Q: What is the starting design, and how does it sit? The target is a transcriptional repressor from Actinomycetes, possibly just one domain of it.

Target: MSRREKGRHVTTTPPSAHLGAATAPDGSALLLRRHGLRCTASRLCALRLLATSGQHYSSAEVCAALQERGLPFDQATVYRTLETFTDVGLAHAVHGPGPKRYGVSSEPHHHAVCEECGHVQDLAIADMREAVERITRLTGLRAGTGGSLLLYGRCARCSP

Starting minibinder, 63 residues: MVKLITAKKIEGDDPYLDLISEDETYYADILGNDSEAIFVADDRLYKLALDKNYNILEIRRIQ

This is the structural model for those sequences.
């Protein structure tokens, strides 16, 4: 535990810094419209939360974060919102320990998932090109649109 | 300043309110007891109080 935190700058931008600035235009309403979505408060706020954090969250975590900010959307509303984002290609879902987690990204990518803590790390498609090509040769699978690799293991924090 | 003319509940798998103003339609999330709703106009959040017929009783900014 402590050896990982030594030698690190722990000062990070708070996840809510962009929510404070979320009263300023940030393109989220336009992005909803570009994906054919009506701009409701639940959609706008969920999208801003995912976009500003850069992280992957379950629907329950998104719901709790919005409720902490005085936005009392219920679990069903948040779940449908995130599923809608996934259906239209605005967000993607990653499976790991516990419930699936949703994230937004401007570029397609692959994921590494820690089996212990559930942390999700993005892997660029260019970095994984050779691995995907080898898998294609070995399996005969043809790459589909939106397909991504998932690698499961233990992150450095969870490794002994 | 938002001036709303009518609220109309749109039923379906994902029910919401149409909020019709002079120039625009806004879309509101209905809160669990149907007595309140939240919408976005001009990047600001507003809360509505509603009666049982969805008449608008109050509008206030919340962010």

A: Every structure here is modelled, and every effect on binding comes from calculation rather than experiment. The binder lays its strands against target helices and loops. Its D29 hydrogen-bonds to the backbone of target A41 and S42 and to the S42 side chain. Binder I38, V40 and L45 cover a hydrophobic patch of target A41, L44, C45, L71 and F73, while binder Y16 and Y27 rest against target R38. Binder D14 and D43 form salt bridges with target R80 and R48 respectively, and binder Q63 hydrogen-bonds to the target's R69 backbone.

Q: Each step mutates the parent, the best binder so far. What does I38R/V40A/Q63F do?

A: It is predicted to bind much worse, with no reliable placement on the target. Arginine brings charge to the hydrophobic patch, alanine offers less to target A41 and L44, and phenylalanine lacks glutamine's hydrogen-bonding amide. Any of these could contribute.

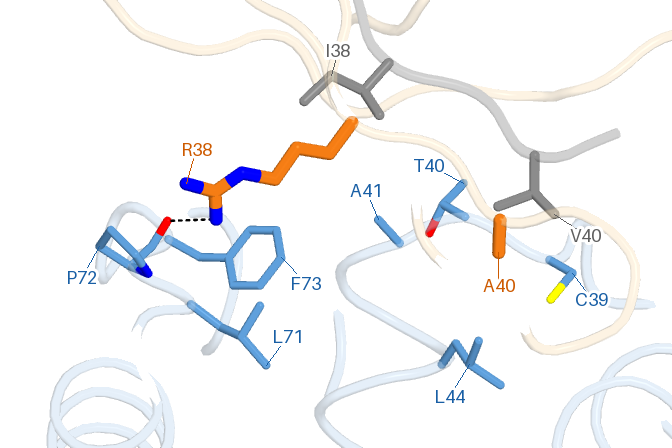
I38R and V40A near target A41, L44 and F73, with old side chains gray, new ones orange and target residues blue. Dashes in these pictures mark polar contacts in a single prediction; a bond that most other predictions lack is treated as absent in the text.

Q: And D14N/I38T?

A: The modelled interaction gets far weaker, and the pose is again uncertain. Asparagine removes the charge that pairs with target R80, while threonine is smaller and more polar than the isoleucine against target A41 and F73.

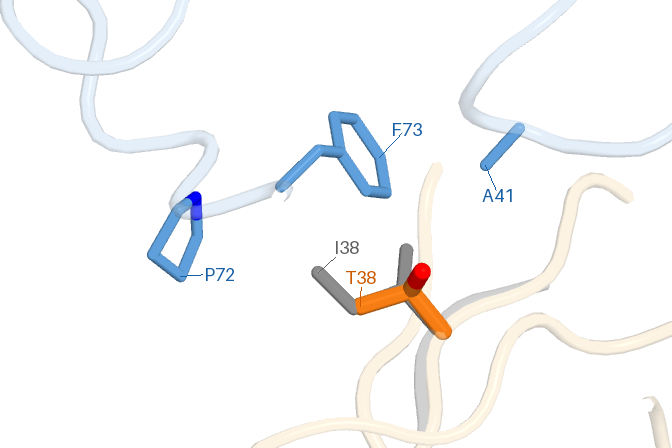
I38T laid onto the parent's pose, beside target A41, P72 and F73.

Q: What about I38V/Q63S?

A: This is expected to hurt. Valine still reaches target A41 and F73, but serine loses the hydrogen bond to the target's R69 backbone, probably because it is too short. Valine's smaller surface may also matter.

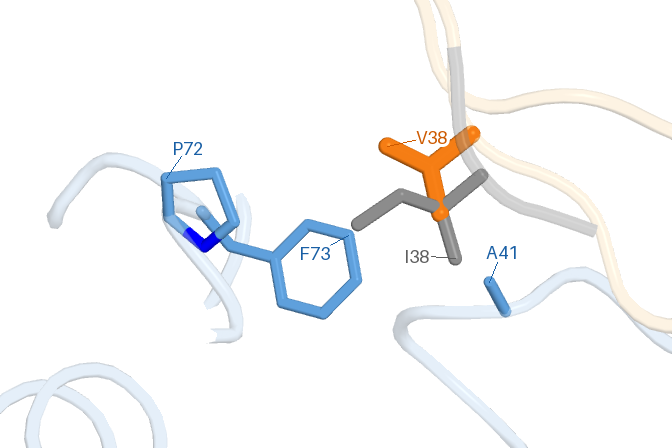
I38V with target A41, P72 and F73.

Q: How does D29Y/I38L fare?

A: It is predicted to bind worse. The binder adopts another pose, with tyrosine against target F73 and T77 and hydrogen-bonded to target D74. Aspartate's bonds to target A41 and S42 are gone, and leucine keeps F73 but not A41. The ring may not fit aspartate's niche.

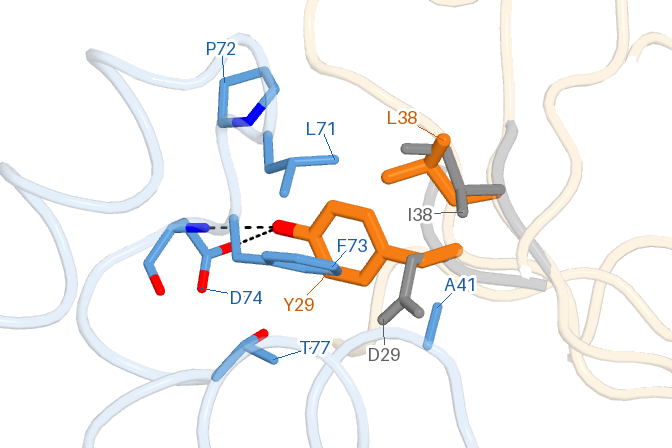
D29Y and I38L near target F73, D74 and T77, with the old binder laid onto the new pose.

Q: What comes of D13Q/L31D/D43Q?

A: The modelled interaction weakens. Binder Q43 trades the target R48 salt bridge and P25 contact for packing on target T23. Position 13 still only grazes target R80, and D31 loses leucine's faint contact with target P72. The pose shifts, bringing binder D14 to target R43 and binder I38 to P72, apparently without making up the loss.

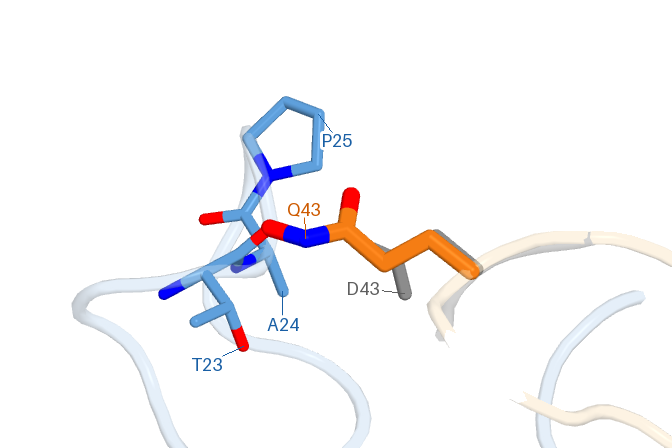
D43Q by target T23, A24 and P25, with the old binder laid onto the new pose.

Q: And E24K/Y27R?

A: These mutations are expected to hurt. Position 24 makes no lasting contact either way, but arginine at 27 replaces a ring lying against target R38 with a like charge, which plausibly repels it. The binder shifts, finding new contacts with target A29, R33 and G70, while its Y16 also leaves R38.

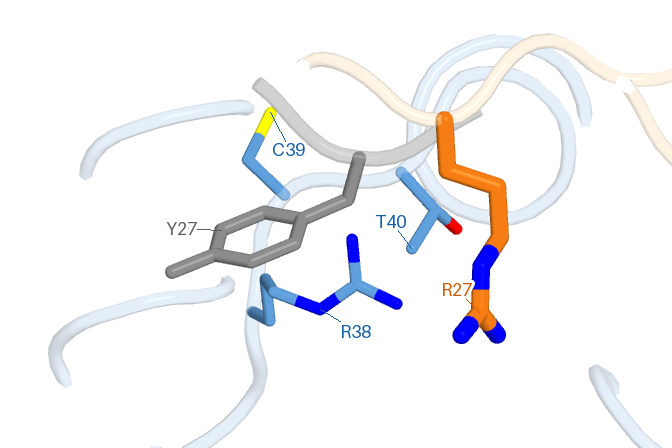
Y27R beside target R38, C39 and T40.

Q: What happens with D18E/G32A/K47M?

A: This variant is predicted to bind better and becomes the parent. The contacts explain little: positions 18 and 47 have no persistent partner before or after, and binder A32 only brushes target D74. Alanine might stiffen its loop, but no mutation can be singled out.

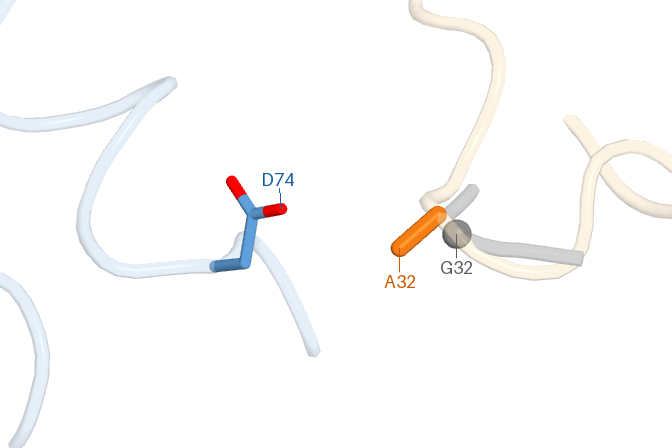
G32A near target D74.

Q: How about Y16W/D29V/D43W?

A: It is predicted to bind far worse, and no dependable pose emerges. Valine cannot make aspartate's hydrogen bonds to target A41 and S42, and tryptophan at 43 cannot form the salt bridge to target R48. The ring facing target R38 also grows, with unknown effect.

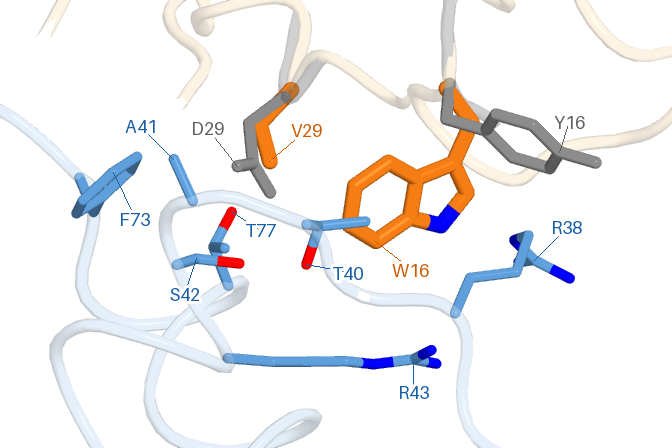
D29V and Y16W laid onto the parent's pose, near target R38, A41 and S42.

Q: And L45F/I59Q?

A: The modelled interaction gets stronger, so both mutations carry forward. Leucine at 45 contacts target C45 and L71, whereas phenylalanine covers C45 and A41, and binder I38 gives up A41. The broader ring may fill this hydrophobic patch better. Position 59 stays clear of the target, though an indirect contribution is possible.

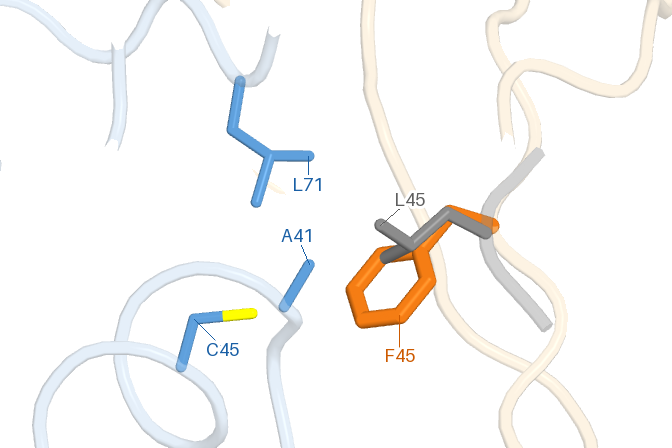
L45F with target A41, C45 and L71.

Q: What does D14E/D34G/Q59T do?

A: It is expected to hurt, for reasons the contacts leave unclear. Glutamate keeps the parent's salt bridges to target R43 and R80 and adds packing on R80, while binder I38 regains target A41. Positions 34 and 59 have no stable target contact, so glycine loosening its loop is one guess.

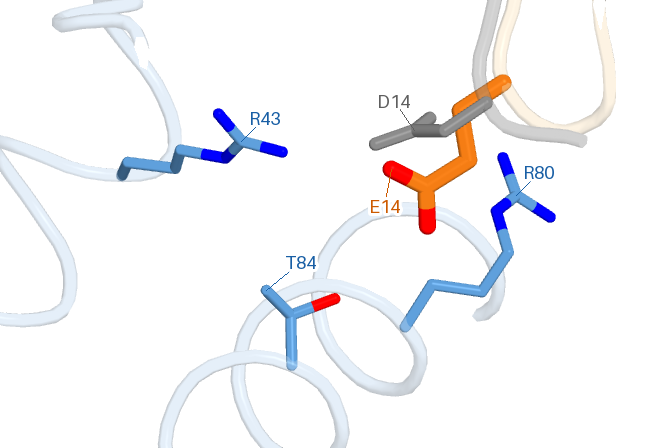
D14E among target R43, R80 and T84.

Q: What about D13I/D29S?

A: The design is predicted to bind worse, in a different pose. Serine lies against target L44, without aspartate's hydrogen bonds to target A41 and S42. Position 13 moves from skimming target R80 to bonding with target R33 through its backbone. Losing aspartate's anchoring may let the binder wander.

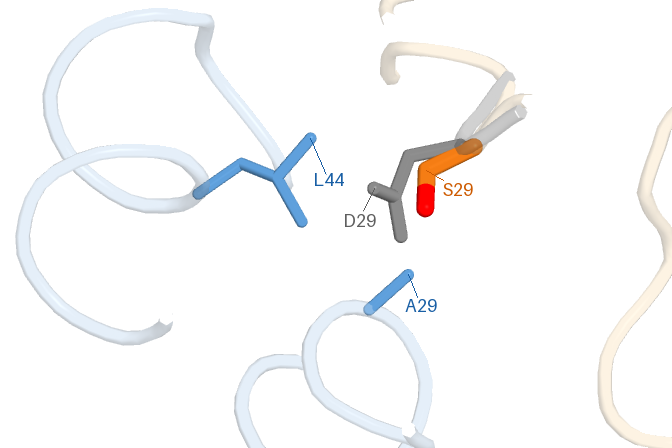
D29S near target A29 and L44, with the old binder laid onto the new pose.

Q: And Y16W/D29Y/M47Y?

A: The modelled interaction gets much weaker, leaving no trustworthy pose. Larger rings arrive opposite target R38, at the A41 and S42 hydrogen-bonding site, and where methionine lightly touches target P72. Crowding is plausible, but its source cannot be isolated.

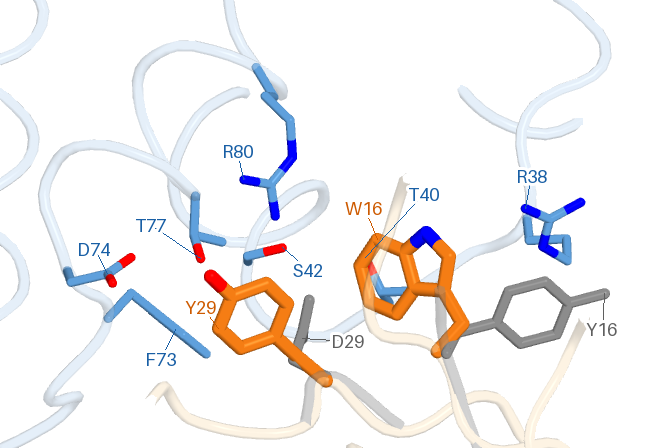
D29Y and Y16W laid onto the parent's pose, near target R38, S42 and F73.

Q: How does D14I/D29E/Q63N turn out?

A: It is expected to hurt greatly. In a shifted pose, glutamate keeps the hydrogen bonds to target A41 and S42, though it packs on T40 instead of F73. Isoleucine touches target R80 but forfeits the salt bridges to it and R43, and the shorter asparagine loses target R69 and L71. Preserving the central bonds appears insufficient.

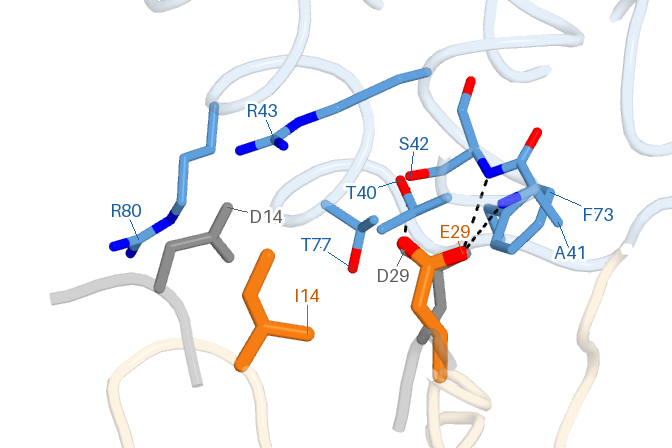
D29E and D14I with target A41, S42, R43 and R80.

Q: What of I38V/D43G/L48V?

A: This is predicted to bind much worse. Valine at 38 retains target P72 and F73, and binder position 48 has no regular partner. The clearest loss is at 43, where glycine gives up target P25 and the R48 salt bridge, merely skirting target A22 and T23.

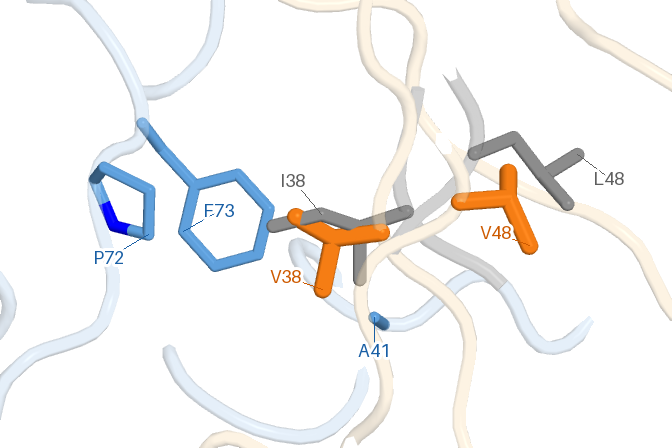
I38V and L48V, with target A41, P72 and F73.

Q: And I38V/D43E/I62K?

A: The modelled interaction gets weaker. Glutamate keeps the charge but meets target T23 instead of R48 and P25, suggesting that length matters too. Valine swaps target P72 and F73 for A41. Lysine improves on isoleucine's slight contact, packing on target G70 and L71 and bonding to the G70 backbone, but binder Q63 loses its bond to target R69.

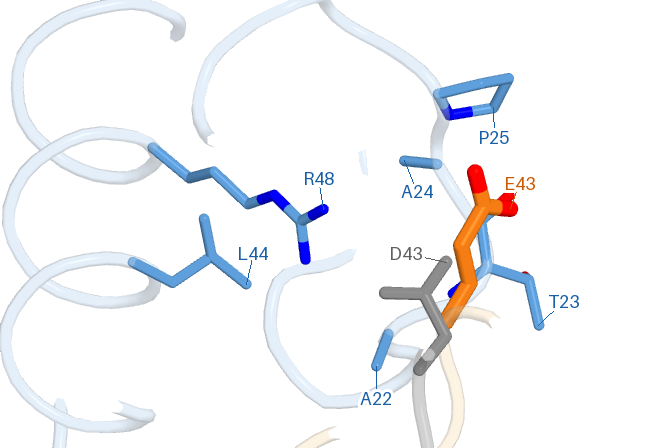
D43E near target T23, P25 and R48.

Q: What follows from D29S/F39M/I62S?

A: It is predicted to bind worse. This time serine preserves the hydrogen bonds to target A41 and S42 and adds one to T40. Positions 39 and 62 lose their light contacts with target A41 and with G70 and L71, respectively. The pose shifts and gains some packing, but binder D43 parts from target R48 and binder Q63 from R69, which may explain the decline.

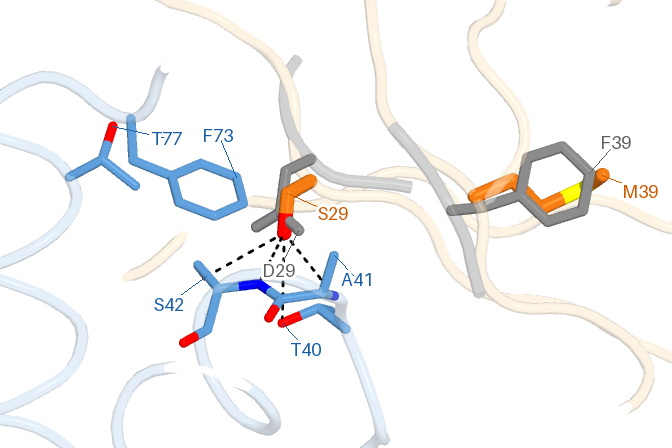
D29S and F39M with target T40, A41, S42 and F73.

Q: And I38M/F45G?

A: These are expected to hurt badly, and the binder has no convincing pose. Glycine removes the ring covering target A41 and C45 and may destabilize its strand, while flexible methionine replaces the branched side chain on target P72 and F73.

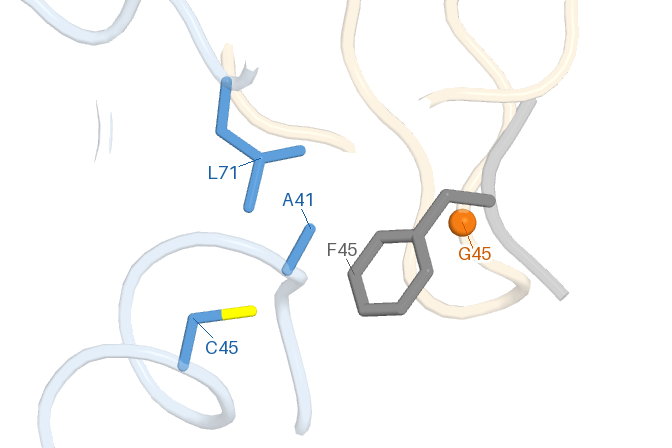
F45G laid onto the parent's pose, beside target A41, C45 and L71.

Q: Which design is best overall?

A: The one carrying D18E/G32A/L45F/K47M/I59Q. It is predicted to bind far better than the start, and its interface is modelled with confidence.

Final minibinder: MVKLITAKKIEGDDPYLELISEDETYYADILANDSEAIFVADDRFYMLALDKNYNILEQRRIQ

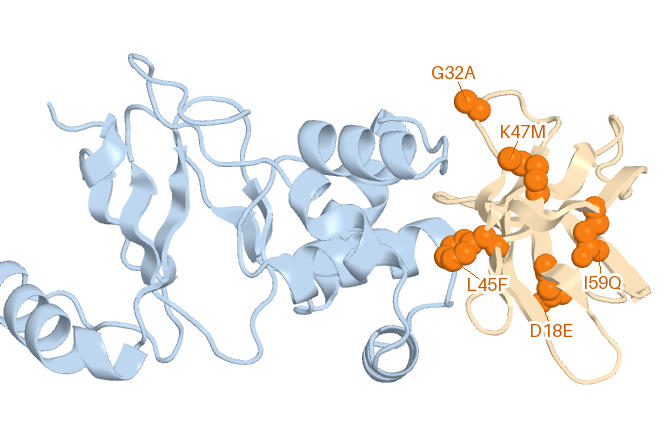
The final complex, with the target pale blue, the binder pale orange and side chains that differ from the start as orange spheres.

Q: What does this target want from a binder?

A: The predictions favor a hydrophobic center: binder F45 on target A41 and C45, V40 on A41 and L44, I38 on P72 and F73, and L31 on F73. Beside it, they favor aspartate at 29 to hydrogen-bond with target A41 and S42. Around the rim, they favor aspartate at 14 for target R43 and R80, aspartate at 43 for target R48, tyrosines at 16 and 27 against target R38, and glutamine at 63, long enough to reach the target's R69 backbone.

They disfavor positive charge facing target R38, bulk at binder position 29, loss of the rim's acidic groups, and smaller or polar side chains in the hydrophobic center. Since every step combines mutations, these preferences for individual positions remain inferences.